User: An aspartate sits in a loop of my target, a bacterial DUF4143 domain-containing protein, just before a largely hydrophobic strand. I have a 93-residue minibinder for this site.

Target: MDYASAEIDLILEFHGNEKWAIEIKHSSSPKISKGFYIASADIKPHQMFVVYSGSDQFSMGNDIKAISLMGLMHKIIEMDKD

Starting binder: SLKAIIIVKPDLSFEIPLPGGPPTLKVNILSAERDKDGNVVRVEMKLIVIDKNGKEHIEDVVVTDKNPRQLVEIDGHKFLVELEGKVLVIEIL

Here is the predicted structure of the unmutated complex.
């Protein structure tokens, strides 16, 4: 399989075996790729995010959340408080 | 501790908070080379610590399959940068 077709860009691994799978887009209109979905099923992450250039956070279905980079950073900070 | 496991490609960029915020680490992947099996053989990157005042502290880092693990210190923050098969791993120490 061509590695360039993989649609996960980043996996964050926190203490306690918490994993987040993250796709990073440069678009204001995020879309979920089949590749991201397939790769995420193998990794079994606790959270799935698509980082995009818009400011809103919203559900894209299938437990995937669209989020800004700043919003993702705030979510990471919240993990440190728990 | 936090590990960033990165499926490297050119122009991939992201920013994550560092312990004791507000400082952050920005990661800019400049180039990535892979062998025929997809294993990463070379990555060029910029690691940027952005301090509480917005000042950028930049290190240019190259990791290769022959020198695949580096300890990098930027503005007092330590990172372990490592190639692991098909991915790049950055651990915030």

What are your answers based on?

Model: Every structure and effect here comes from computational prediction rather than measurement. Each round compares a binder variant with the parent sequence, the best design so far.

User: Binder K9 forms a salt bridge with that aspartate, target D9. Is the K9M variant predicted to bind more or less avidly?

Model: Far less avidly, and the model no longer finds a reliable binding pose. Methionine is uncharged, so losing the salt bridge is the likely cause.

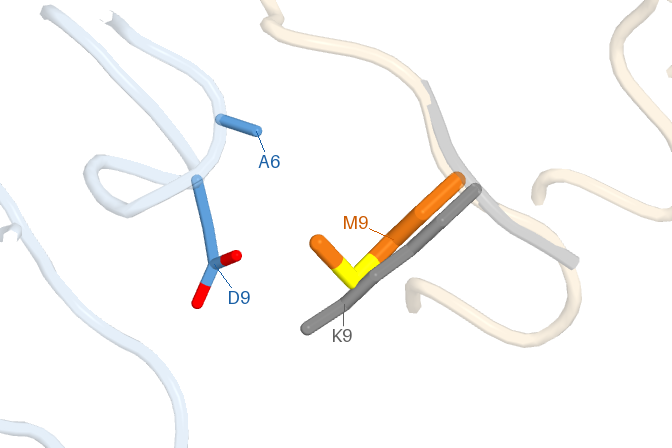
K9M near target A6 and D9, with the old side chain gray, the new one orange and target residues blue. Only one of the repeated predictions is pictured each time, with dashes for its possible hydrogen bonds; the discussion ignores those that don't recur across predictions.

User: Binder F14 rests on target L10 and I24, and binder R34 on target Y3. Do F14L and R34K together strengthen or weaken the complex?

Model: They weaken it, by prediction. Leucine keeps both partners, but K34 makes no lasting contact. Binder L12 also loses target D9, and binder I16 loses target I76. Either mutation could be responsible.

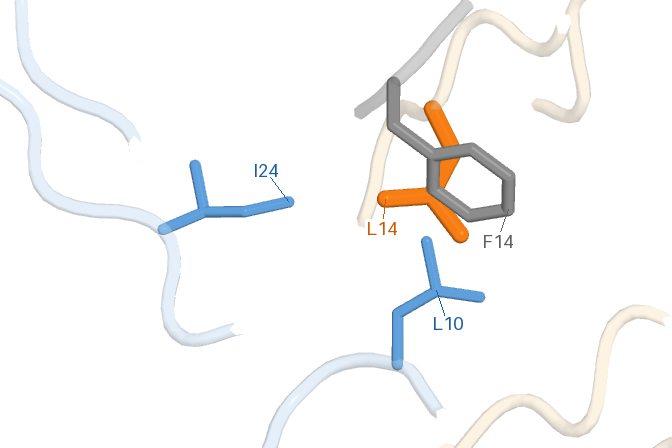
F14L beside target L10 and I24.

User: Binder P17 lies against the target's helical residues M73, I76 and I77. How does P17I change binding?

Model: It erodes predicted binding. Isoleucine touches the same residues, so the contacts don't explain the loss. Proline's compact, rigid ring may fit better.

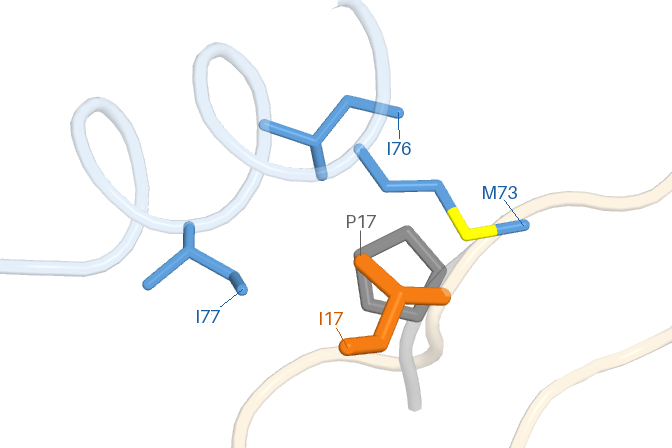
P17I beside target M73, I76 and I77.

User: Back to binder K9 and its salt bridge with target D9. Does K9D improve complementarity?

Model: No, predicted binding worsens. The new aspartate has no steady partner, and binder I7 stops packing against target D9. Both replacements remove the positive charge, which probably matters, though charge doesn't explain why methionine fares worse.

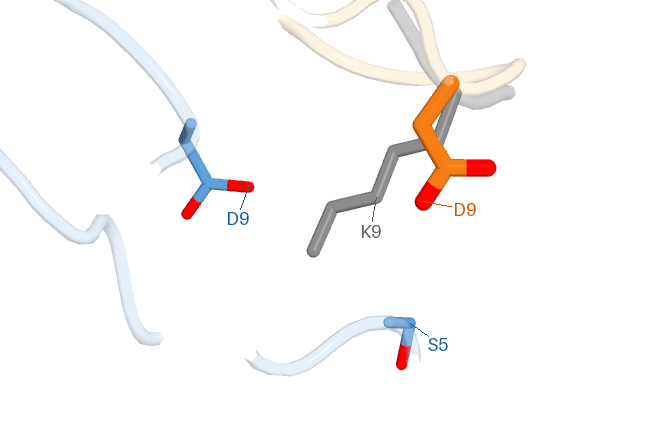
K9D near target S5 and D9.

User: Binder A4 only grazes target L10, I11 and L12. Is A4P bad news for binding?

Model: Yes, the prediction is worse, although proline packs against target L12. Its neighbors, binder K3 and I5, form backbone hydrogen bonds with target E13 and I11, and proline probably distorts that strand pairing.

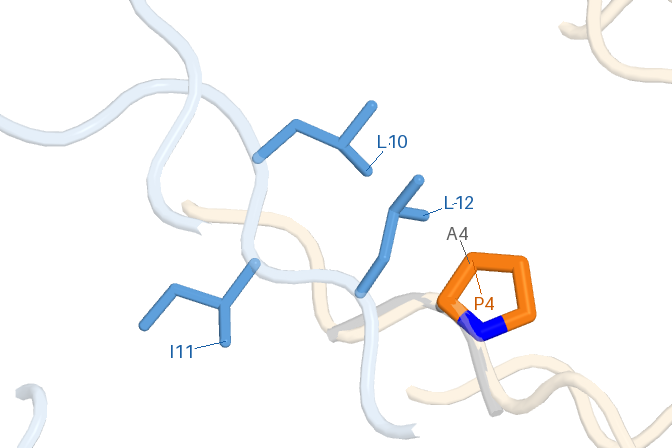
A4P beside target L10, I11 and L12.

User: Binder I7 contacts target Y3, I8 and D9, with a backbone hydrogen bond to D9, while binder R34 touches Y3. Is I7M with R34F a predicted improvement?

Model: No, it is roughly equal, so the parent sequence stays. M7 keeps the hydrogen bond and shifts onto target A6, while F34 has no stable contact. The original packing seems dispensable, unless the effects cancel.

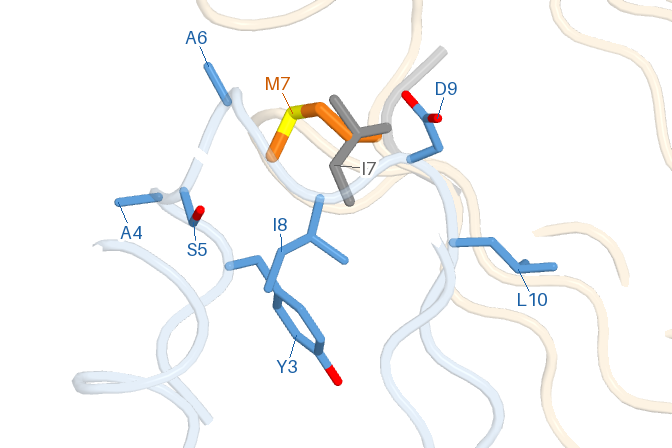
I7M near target Y3, A6, I8 and D9.

User: Starting from the same I7 contacts, does the I7F variant bind more or less avidly?

Model: More avidly, the model predicts, so I7F enters the parent sequence. F7 keeps the hydrogen bond and packs against target I8, D9 and I11, while binder I16 gains target L12. The larger ring may cover this surface better.

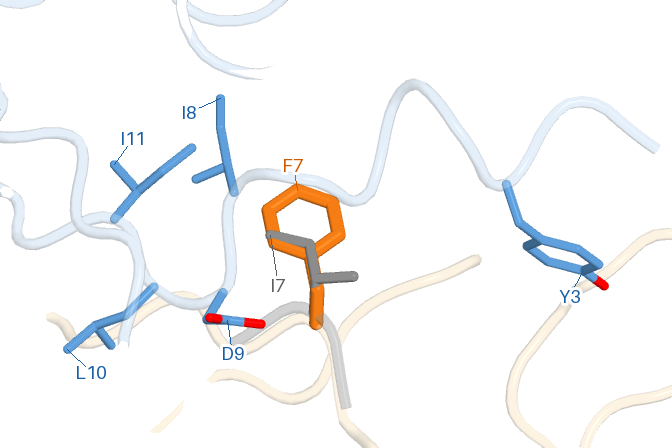
I7F near target Y3, I8, D9 and I11.

User: Binder L12 touches target D9 and I24, and binder F14 touches target L10 and I24. Do L12H and F14T strengthen or weaken the complex?

Model: They weaken the modelled complex greatly, leaving no trustworthy pose. More polar side chains probably suit the hydrophobic L10 and I24 poorly, though their separate effects are unknown.

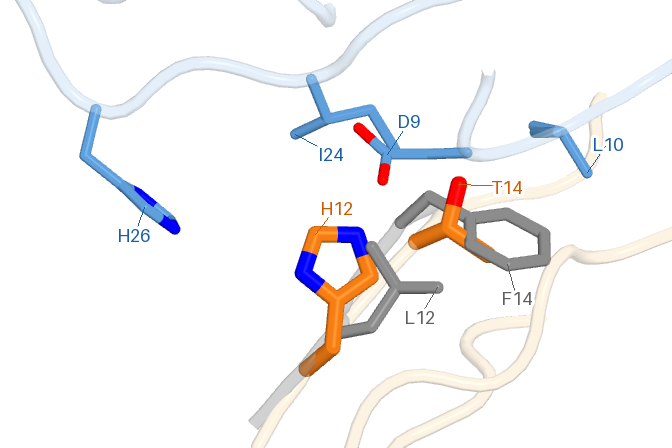
L12H and F14T laid onto the earlier design's pose, near target D9, L10, I24 and H26.

User: Binder I6 just brushes target D9 and L10, and binder R34 now has no steady contact. How do I6E and R34E change binding?

Model: They erode predicted binding severely, and the pose becomes uncertain. Added negative charge may repel this acidic stretch of the target, or losing isoleucine may unsettle the binder's strand. Neither mutation is isolated.

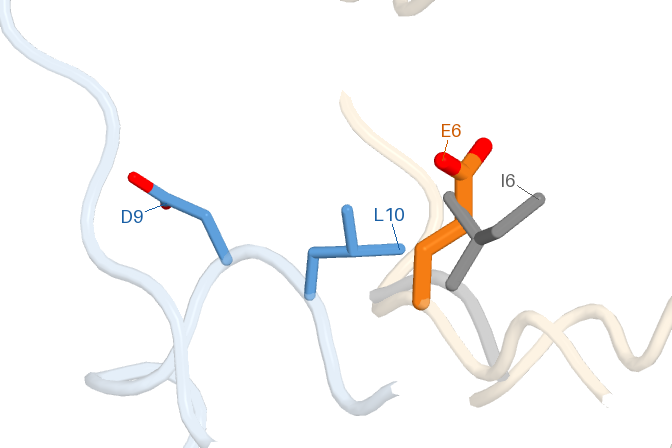
I6E near target D9 and L10.

User: Binder L12 sits against target D9 and I24. Does L12V improve complementarity?

Model: No, computed binding worsens. Valine holds neither contact, probably because it is too short. Binder F7 also slips from target I8 and I11 toward A6.

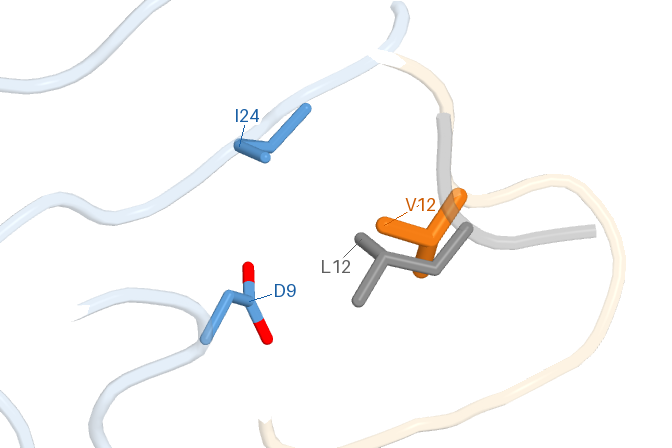
L12V near target D9 and I24.

User: Binder I16 contacts target L12 and I76, while binder V43 has no regular target contact. Is I16L with V43T bad news?

Model: No, it is predicted good news, and both join the parent sequence. L16 keeps only target L12, T43 still has no partner, and binder F7 trades its packing on target I8, D9 and I11 for A6. These contacts don't explain the gain, and neither mutation can take sole credit.

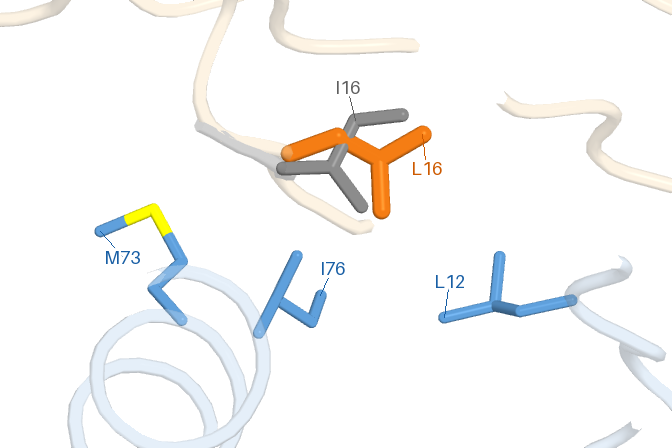
I16L near target L12, M73 and I76.

User: Binder F14 covers target L10 and I24, and binder E15 leans on target M73. Is F14M with E15V a predicted improvement?

Model: No, roughly equal, so neither is kept. M14 retains both partners, and V15 touches target L69 as well as M73. A long, flexible hydrophobic chain may stand in for the ring, or valine may offset a loss.

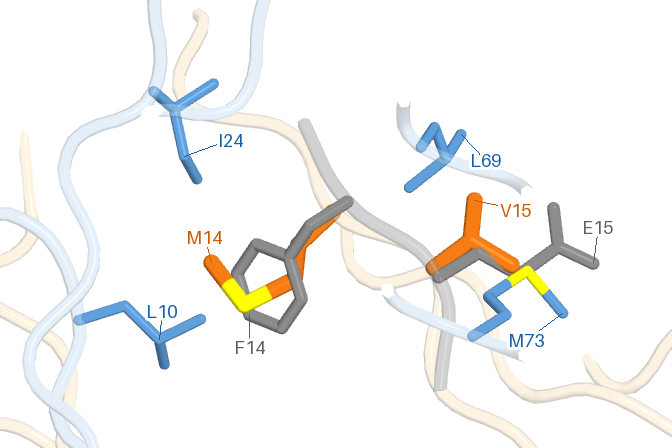
F14M and E15V beside target L10, I24, L69 and M73.

User: Binder P17 still meets target M73, I76 and I77. Does the P17E variant bind more or less avidly?

Model: Far less avidly, by prediction. Glutamate retains only I77. This hydrophobic patch probably offers nothing to repay stripping water from a charged group.

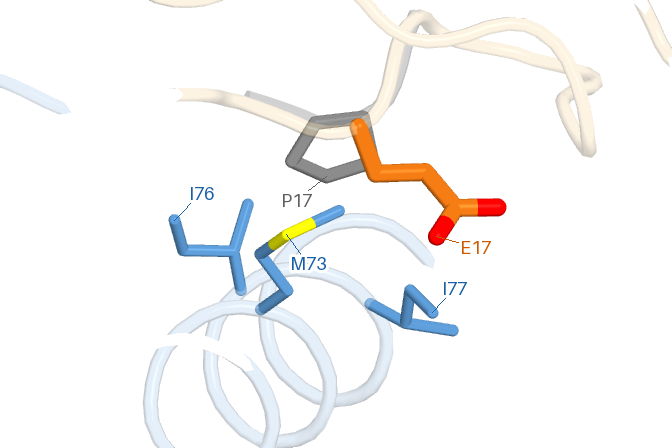
P17E beside target M73, I76 and I77.

User: Binder F7 now touches target S5 and A6, and its backbone bonds to target D9. Does F7R strengthen or weaken the complex?

Model: It strengthens the predicted complex and enters the parent sequence. R7 keeps the hydrogen bond, lies along target A6, E7, I8 and D9, and adds a salt bridge to D9. Binder I5 also gains target E13, and binder K86 gains target A6. Arginine's reach and charge likely suit this acidic stretch.

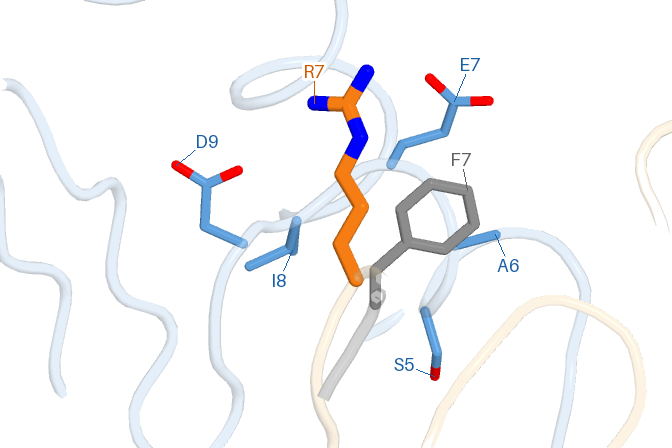
F7R beside target S5, A6, E7, I8 and D9.

User: Binder K86, in a loop, touches target A6. How does K86P change binding?

Model: It leaves predicted binding about as is, and is not kept. Proline contacts target Y3 and A6, which suggests the lysine's charge matters little here.

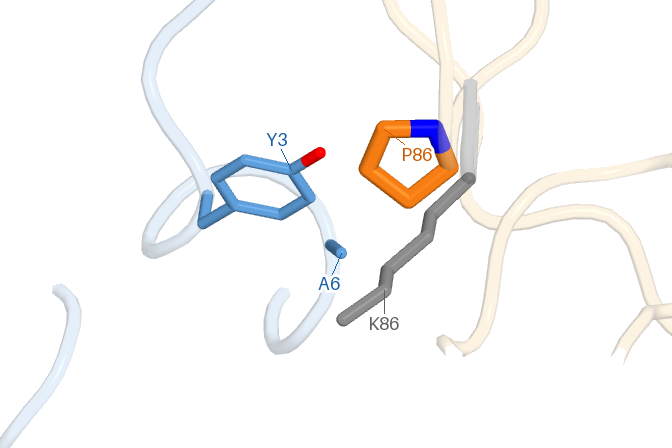
K86P beside target Y3 and A6.

User: Binder R7 spans target A6 through D9 and bridges to D9, while binder F14 meets target L10 and I24. Do R7I and F14L improve complementarity?

Model: No, predicted binding worsens sharply. I7 keeps target I8, D9 and the backbone bond but loses the salt bridge, and L14 keeps both partners. Binder L12 loses target D9 and binder L16 loses target L12, despite new contacts elsewhere. Removing arginine probably hurts, but F14L also appears in an earlier losing pair and may contribute.

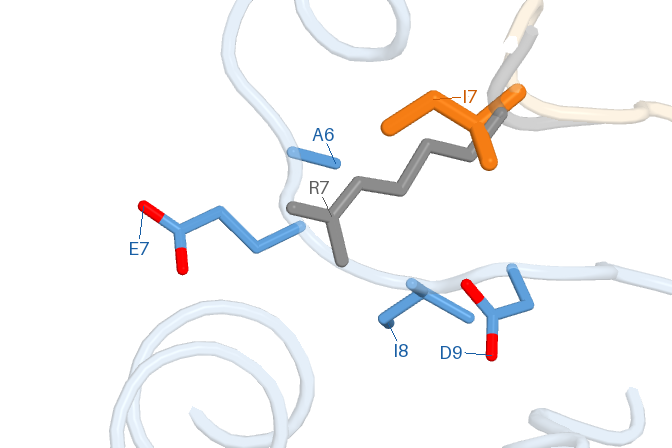
R7I beside target A6, E7, I8 and D9.

User: With binder P17 against target M73, I76 and I77, is P17K bad news?

Model: Yes, very bad news in the prediction. Lysine touches M73 and I77 but loses I76, and binder E15 loses M73. Both charges fare worse than isoleucine, suggesting this patch prefers a nonpolar partner, with proline the best tried.

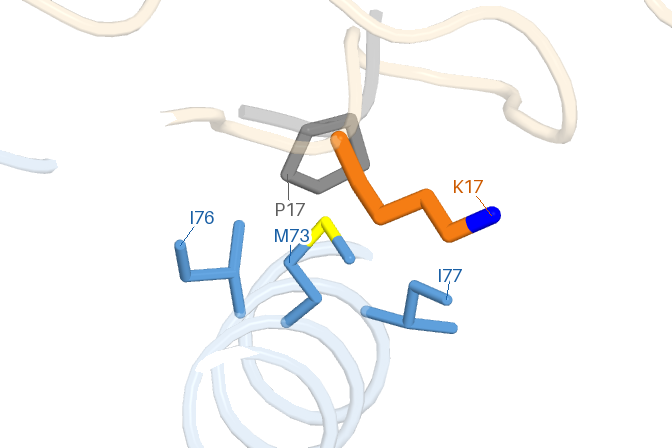
P17K beside target M73, I76 and I77.

User: Which design comes out best overall?

Model: The one carrying I7R, I16L and V43T, which is predicted to bind far better than the start, with a confidently modelled interface.

Final binder: SLKAIIRVKPDLSFELPLPGGPPTLKVNILSAERDKDGNVVRTEMKLIVIDKNGKEHIEDVVVTDKNPRQLVEIDGHKFLVELEGKVLVIEIL

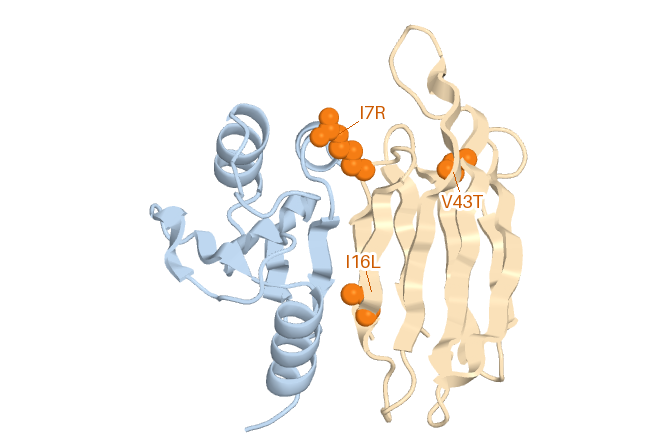
The whole final complex, with the target pale blue, the binder pale orange and side chains that differ from the start as orange spheres.

User: What does this target want from a binder?

Model: The predictions favor a strand whose backbone pairs with target E13, I11 and D9 through binder positions 3, 5 and 7, with positive side chains, R7 and K9, both reaching target D9.

They also favor sizable hydrophobic residues around target L10 and I24: leucine at binder position 12 and phenylalanine, or possibly methionine, at 14. Proline at binder 17 suits target M73, I76 and I77. Binder L2 and L16 add nonpolar contact with target L12, while position 86 looks more tolerant.

The predictions disfavor removing the positive charges near target D9, putting proline at binder position 4, shortening position 12, or placing either charge at 17. Polar residues at 12 and 14, and glutamates at 6 and 34, also look unfavorable, though that evidence comes only from paired mutations.